# Shaping a minibinder against phosphatase PhoE

The target is the broad specificity phosphatase PhoE from Alphaproteobacteria.

Target sequence: MTDIVRYLTHPQVTIDPAIPVPSWGLSEIGRDRTEAVTATRQLSRTTRIIASGERKAIETAEIIAAKLKVDVEVREAMHENDRSATGFLMQDEFQAVANQFFAQPQISVRGWERAVDAQLRIVREVEQVLARNDRGDVLFVGHGGVGTLLYCHYLGVAIDRTCDQPADGGYFFAFTREGRRVQHSWRRLEDL

Starting binder: MSILEKAKELLSEESYEVFKKGYNVVASLMENLSEEERNELADKLWKEFEKRYKEFEKIIKKLGLSEEELKKARPDFIKSFFEELLKPYGD

Computed backbone of the complex, before any changes:
């Protein structure tokens, strides 16, 4: 039986207008969803958990890691696509730029990180972890935008926003460690 | 007038404090922008806020809420406005 790699997006965060965005952690709903994960089902053979350096991803990974008795490894370059060039955008404009980001992956849309560069970055991070000569399932915990790029890469398709996870986060896809074969599309973390 | 001065003029003290906290988070996302760009975004934000707040005020006046219910409802509306505005940044 081959080892399985899973990439999980963090679930709902607290949108807290009283504190800075990098300090936002999981909401009560996001935490409850994550707390329901067990060590005895799909994650029972997981020996490594790797998270992005962002608080919401680390909190998700730490809850799961406590149940599996596995340490959390942090990789800073697993962060979400860099959108800082536009600062704050009203929601309709944000979605328009995000659509262009995926539709024109070789262009820096409004100064955003290019989707091809973000894809190379997340793929490199994942592949560096998997290059280790060890056994066991691996869980990555990260973000939706780069998650879509990662999924497109292993599925062998062009970058396309139709490959996005459903709303609210807390979804995962899986692929075989040997052969890098995608096993399924986005499933709710409750299926773990 | 600045967006915070406009908010202070329109809102009660408690509501203004909620607005100020929410706007400061938005402003922190604009640090890389020029002053002109920041001013344009602030103007867009104020216009949308003022429109939605005035509509909210019309609705709650029709509901006949007590003064204690209004003191809670107004800050809660403002918090929700910024939560919705900031939702894309929770990725």
């Amino acid at each position: 039986m081959t080892d399985i790699v899973r990439y999980l997006t963090h679930p709902q965060v607290t949108i807290d207008p009283a504190i800075p965005v990098p300090s936002w952690g999981l909401s009560e709903i996001g935490r409850d969803r994550t707390e329901a994960v067990t060590a005895t089902r799909q994650l029972s053979r997981t020996t490594r958990i790797i998270a992005s350096g962002e608080r919401k991803a680390i909190e998700t990974a730490e809850i799961i890691a406590a149940k599996l008795k596995v340490d959390v490894e942090v990789r800073e370059a697993m962060h979400e696509n860099d959108r800082s060039a536009t600062g704050f955008l009203m929601q309709d404009e944000f979605q328009a730029v995000a659509n262009q980001f995926f539709a024109q992956p070789q262009i820096s849309v409004r100064g955003w990180e290019r989707a091809v560069d973000a894809q190379l970055r997340i793929v490199r991070e994942v592949e560096q972890v998997l290059a280790r000569n060890d056994r066991g399932d691996v869980l990555f915990v990260g973000h939706g935008g780069v998650g879509t790029l990662l999924y497109c890469h292993y599925l062998g398709v062009a970058i396309d926003r139709t490959c996005d996870q459903p709303a609210d986060g807390g979804y995962f896809f899986a692929f075989t460690r040997e052969g890098r074969r995608v096993q399924h599309s986005w499933r709710r973390l409750e299926d773990l | 007038m600045s967006i915070l001065e406009k908010a202070k003029e329109l809102l009660s003290e408690e509501s203004y404090e909620v607005f100020k906290k929410g706007y400061n988070v938005v402003a922190s996302l604009m640090e890389n922008l020029s002053e002109e760009e920041r001013n344009e975004l602030a103007d867009k934000l104020w216009k949308e806020f003022e429109k939605r707040y005035k509509e909210f005020e019309k609705i709650i006046k029709k509901l006949g809420l007590s003064e204690e219910e209004l003191k809670k409802a107004r800050p809660d509306f403002i918090k929700s406005f910024f939560e919705e505005l900031l939702k894309p940044y929770g990725d």

The structures and binding outcomes here are all model predictions, and experiments might show otherwise.

## The binder's tail and second helix

What happens with Lys87Val+Pro88Phe, where the binder's Lys87 only grazes the target's Ile15 and Asp168, and Pro88 rests on target Phe94? Predicted binding is about the same, so the starting design remains the baseline. The new phenylalanine reaches target Gln91 and Gln95 as well as Phe94. However, binder Leu29 leaves target Val21, and binder Tyr89 loses a hydrogen bond to the backbone of target Gly87, which may offset the added packing.

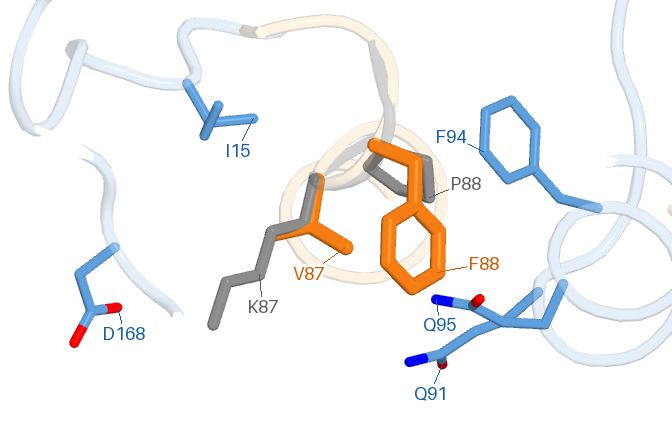
Lys87Val+Pro88Phe, with old side chains in gray, new ones in orange, and target residues including Ile15, Gln91 and Phe94 in blue. Dashes in these pictures mark polar contacts in a single prediction; a bond that most other predictions lack is treated as absent in the text.

Is there room for Gly22Ala+Gly90Ala? Binder Gly22 makes a backbone hydrogen bond with target Pro17, while Gly90 skims a target patch that includes Val13, Ile15 and Trp24. The pair brings a predicted gain and becomes the baseline. Ala22 packs against Pro17, Ala90 settles against those three hydrophobic residues, and binder Lys87 now lies on target Ile15. The methyl groups probably fill small gaps and steady the backbone, though neither mutation can be credited alone.

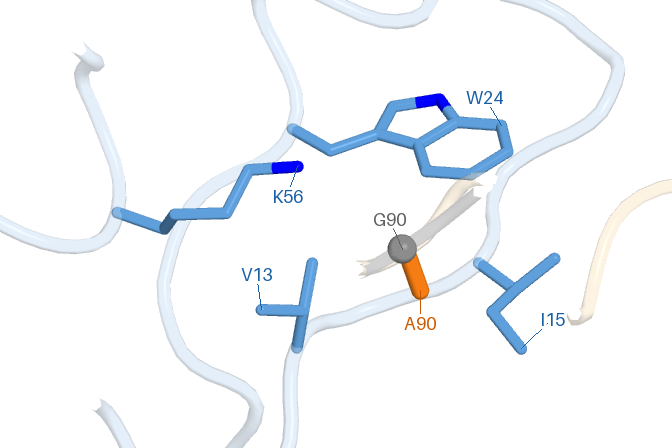
Gly90Ala beside target Val13, Ile15, Trp24 and Lys56.

How does Val25Glu+Asp91Tyr fare? Binder Val25 touches target Pro17 and Ile19. Binder Asp91 forms a salt bridge with target Arg83 and a backbone hydrogen bond to Lys56, close to the like-charged Glu80. This round gives a predicted loss, and both mutations are dropped. Glu25 shifts to target Ala18, Ile19 and Pro20, while Tyr91 trades its polar contacts for packing on target His10, Gln12 and Asp168. A charge against a nonpolar loop may be costly, as may the missing salt bridge.

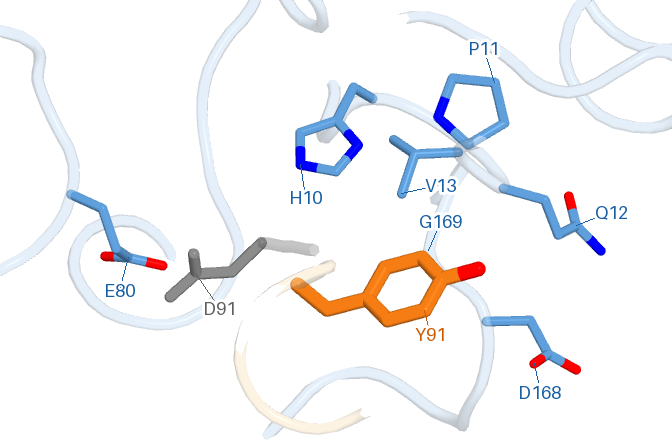
Asp91Tyr with target residues including His10, Gln12, Glu80 and Asp168.

## The fourth helix and its neighbors

What does Leu86Lys do to a binder position that sits against target Pro17 and Trp24? The predicted loss is large, so leucine stays. The model cannot place this variant reliably, leaving no new contacts to read. Leucine likely suits these two rings because it covers them without burying a charge.

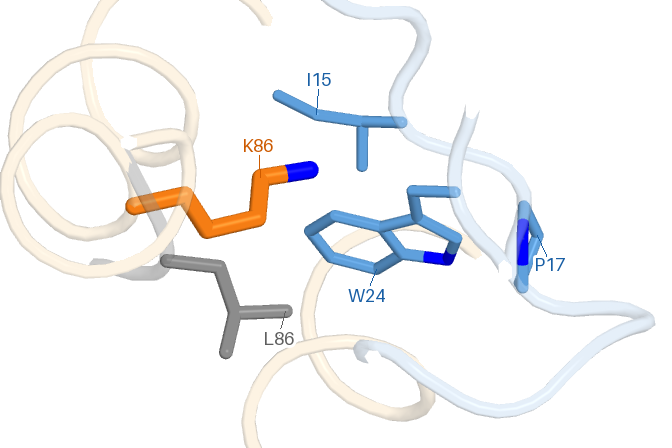
Leu86Lys near target Ile15, Pro17 and Trp24.

And Lys21Trp+Glu83Val, given that binder Lys21 leans on target Ala18, and Glu83 on target Ile15 and Pro17? A predicted loss leaves the baseline as it is. Val83 keeps both partners, but Trp21 gives up Ala18 and merely brushes Pro17. The bulky ring may fit poorly, although this round cannot separate the two mutations.

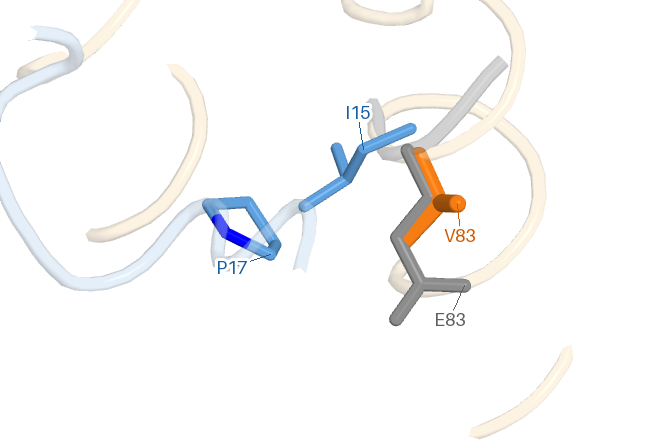
Glu83Val next to target Ile15 and Pro17.

What follows from Leu85Ala, which shortens a binder side chain touching target Phe88 and Met90? It yields a predicted gain and is carried forward. Ala85 still meets Phe88, binder Leu45 now packs on both Phe88 and Met90, and binder Val25 picks up target Ala18. The smaller residue plausibly lets the surrounding helices settle against the target.

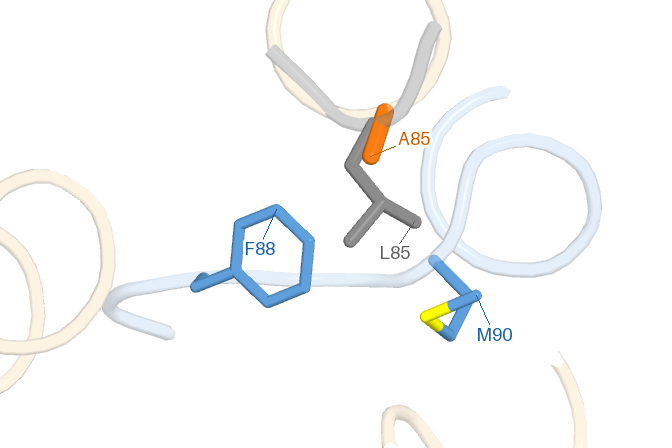
Leu85Ala with target Phe88 and Met90.

## Around the target's Phe88 and Pro17

How does the tail respond to Tyr89Arg+Asp91Thr? Binder Tyr89 lies against target Phe88 and Phe94 and hydrogen bonds to the backbone of target Leu89, while Asp91 engages target Lys56 and Arg83. The result is a large predicted loss, and the pair is discarded. No dependable bound arrangement emerges. Removing an aromatic ring from an aromatic patch is a likely cause, but the change at Asp91 could contribute.

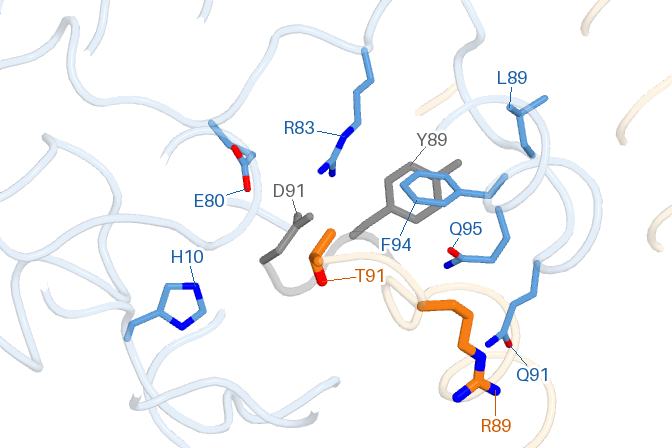
Tyr89Arg+Asp91Thr laid onto the baseline's pose, near target residues including Arg83, Leu89 and Phe94.

Does one extra carbon matter in Val25Leu, where the binder's valine contacts target Pro17, Ala18 and Ile19? It produces a predicted loss, so valine is retained. Leu25 keeps Pro17 but exchanges the other two for target Pro20, and binder Leu29 loses target Val21. Both side chains are hydrophobic, which suggests that this loop prefers valine's compact shape.

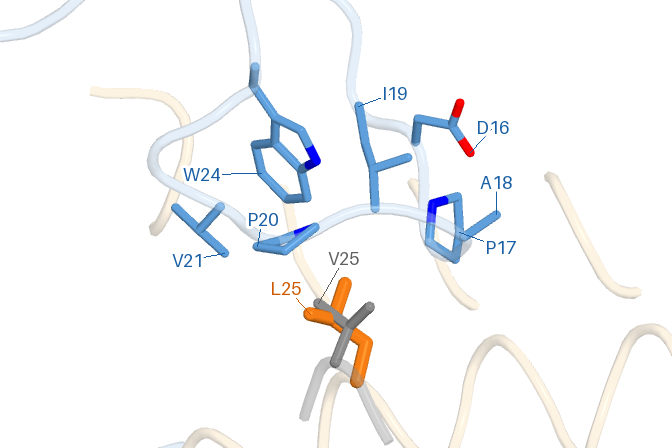
Val25Leu along the target stretch from Asp16 to Val21, with Trp24.

What about Leu41Ile+Glu83Thr, with binder Leu41 on target Phe88 and Glu83 on target Ile15 and Pro17? Together they give a predicted gain and form the new baseline. Ile41 still touches Phe88, and Thr83 keeps only Ile15. These contacts do not explain the improvement, and either mutation could be responsible.

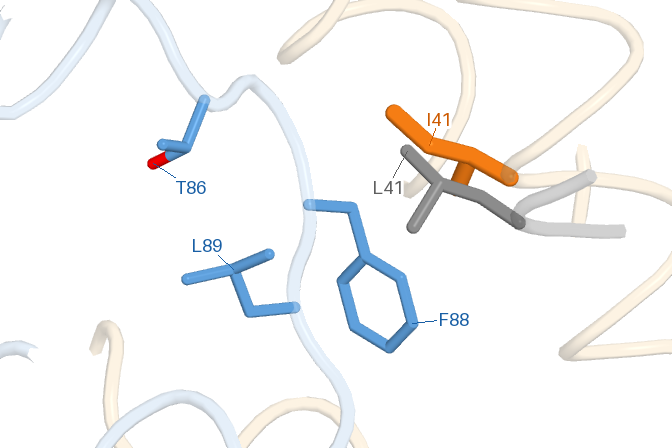
Leu41Ile beside target Thr86, Phe88 and Leu89.

## The first helix and a connecting loop

Can Leu10Ile make a difference from the binder's first helix, where leucine has no lasting contact with the target? The prediction is essentially unchanged, and the baseline stands. Ile10 makes no steady contact either, and the fold presumably accepts this similar side chain.

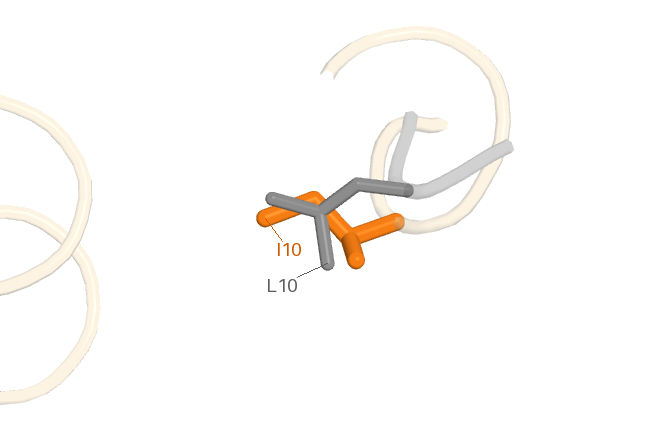
Leu10Ile, with no target residue near enough to draw.

How does Leu33Lys play out in the binder loop that rests on target Thr86 and Gly87? It comes out as a predicted loss and is set aside. Lys33 gives up that packing and hydrogen bonds to the backbone of target Ala85. A bond that competes with water may be poor compensation for nonpolar contact.

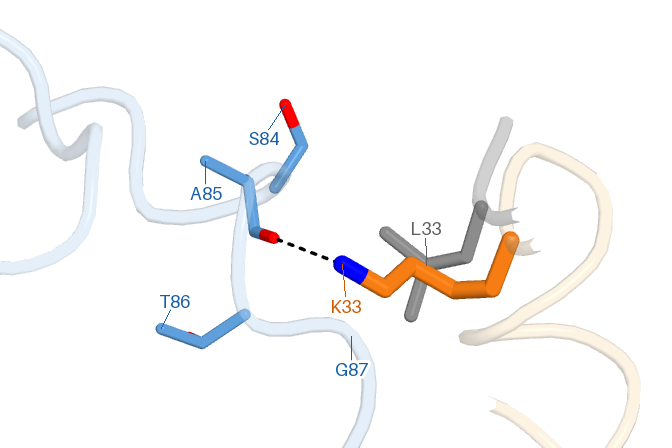
Leu33Lys alongside target Ser84, Ala85, Thr86 and Gly87.

## Back to the fourth helix and tail

What changes with Thr83Met, where the binder's threonine touches target Ile15? Predicted binding holds level, so Thr83 stays. Methionine reaches target Pro17 as well as Ile15, just as glutamate and valine do here. That additional contact appears to count for little.

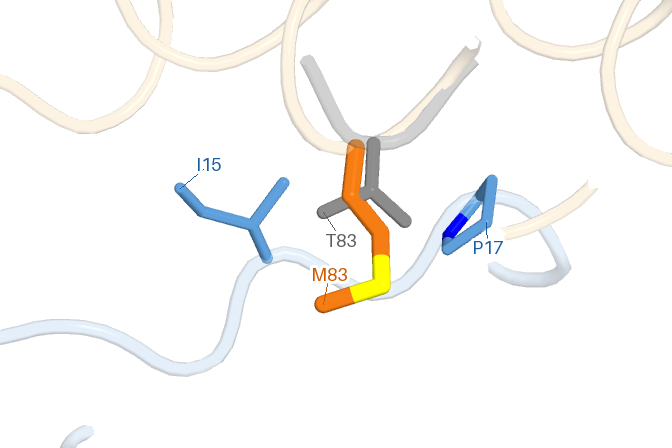
Thr83Met near target Ile15 and Pro17.

What does Asp91Tyr do alone, now that binder Asp91 makes only its backbone hydrogen bond to target Lys56? There is no clear predicted gain or loss, and aspartate is kept. Tyr91 packs against target His10 and forms a backbone hydrogen bond to target Arg83. This tolerance points toward Val25Glu as the cause of the earlier paired loss, although the baseline has changed in between.

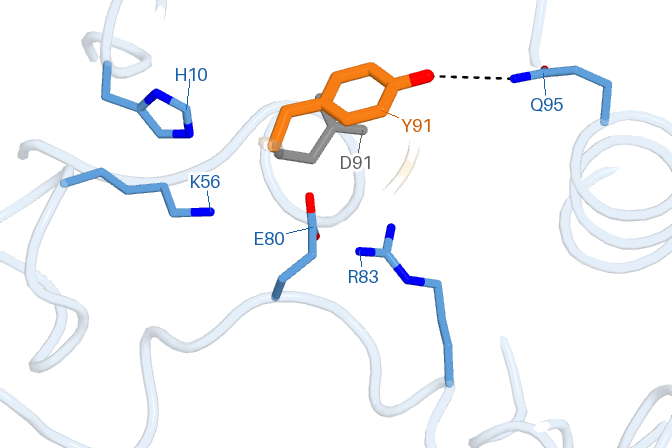
Asp91Tyr among target His10, Lys56, Glu80, Arg83 and Gln95.

Where does Pro88Trp+Tyr89Ile lead? Binder Pro88 touches target Gln91 and Phe94, while Tyr89 contacts target Val21, Phe88 and Phe94 and bonds to the backbone of Leu89. A large predicted loss rules the pair out. The binder's placement becomes too uncertain to assign contacts. Isoleucine, like arginine, lacks tyrosine's ring and hydroxyl, which may explain both results, but tryptophan could also crowd the tail.

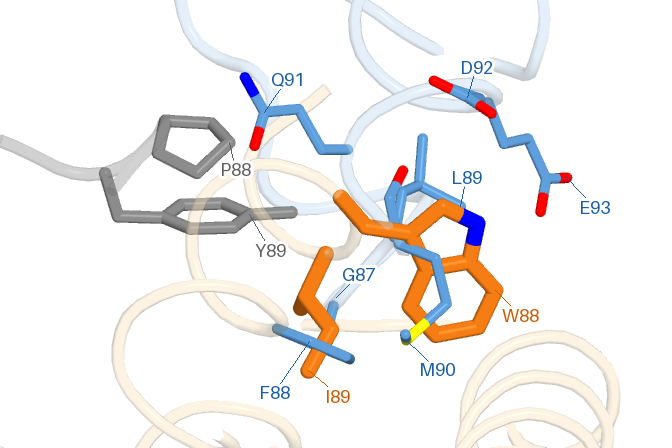
Pro88Trp+Tyr89Ile overlaid on the baseline's pose, beside the target stretch from Gly87 to Glu93.

What comes of Val25Tyr+Ala85Ile, with binder Val25 on target Pro17, Ala18 and Ile19, and Ala85 on target Phe88? The model predicts a large loss, and neither mutation is kept. Tyr25 moves to target Val21 and Trp24, Ile85 stays on Phe88, and binder Met30 and Leu33 both lose target Gly87. The added bulk probably disturbs the fit, in line with the single mutations at both positions.

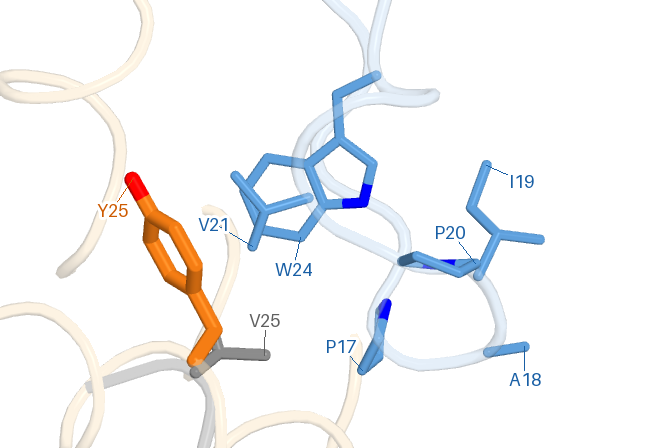
Val25Tyr with the target stretch from Pro17 to Val21, and Trp24.

## The whole interface

The best design carries Gly22Ala+Leu41Ile+Glu83Thr+Leu85Ala+Gly90Ala. It shows a large predicted gain over the start, with a confidently modelled interface.

Final binder: MSILEKAKELLSEESYEVFKKAYNVVASLMENLSEEERNEIADKLWKEFEKRYKEFEKIIKKLGLSEEELKKARPDFIKSFFTEALKPYAD

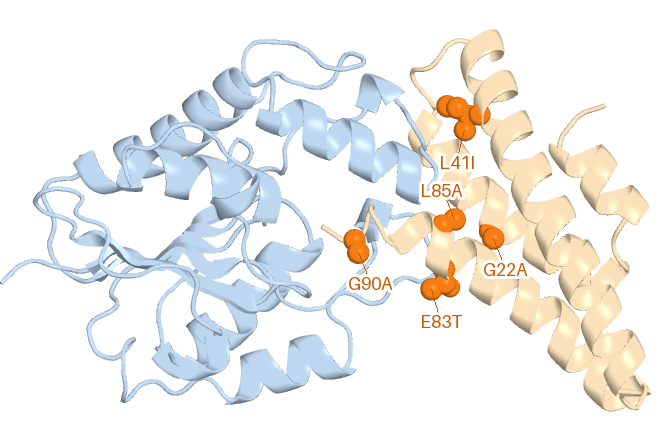
The final complex, with the target in pale blue, the binder in pale orange and side chains that differ from the start as orange spheres.

The predictions favor closely fitted nonpolar contact with two target regions. Against the target's Val13 to Trp24, they favor a binder with compact valine at 25, hydrophobic leucine at 86, and alanines at 22 and 90, which are tested only together. Against the target's Thr86 to Phe94, they favor leucine at binder position 33 and a small alanine at 85, with binder Ile41 and Leu45 helping to surround target Phe88. Binder Tyr89 appears to anchor the tail through aromatic packing and a hydrogen bond, though it is never mutated alone.

Binder positions 10, 83 and 91 tolerate some variation. The changes to avoid, by these predictions, are lysine at 33 or 86, larger side chains at 25 or 85, and probably any that remove the aromatic ring at 89.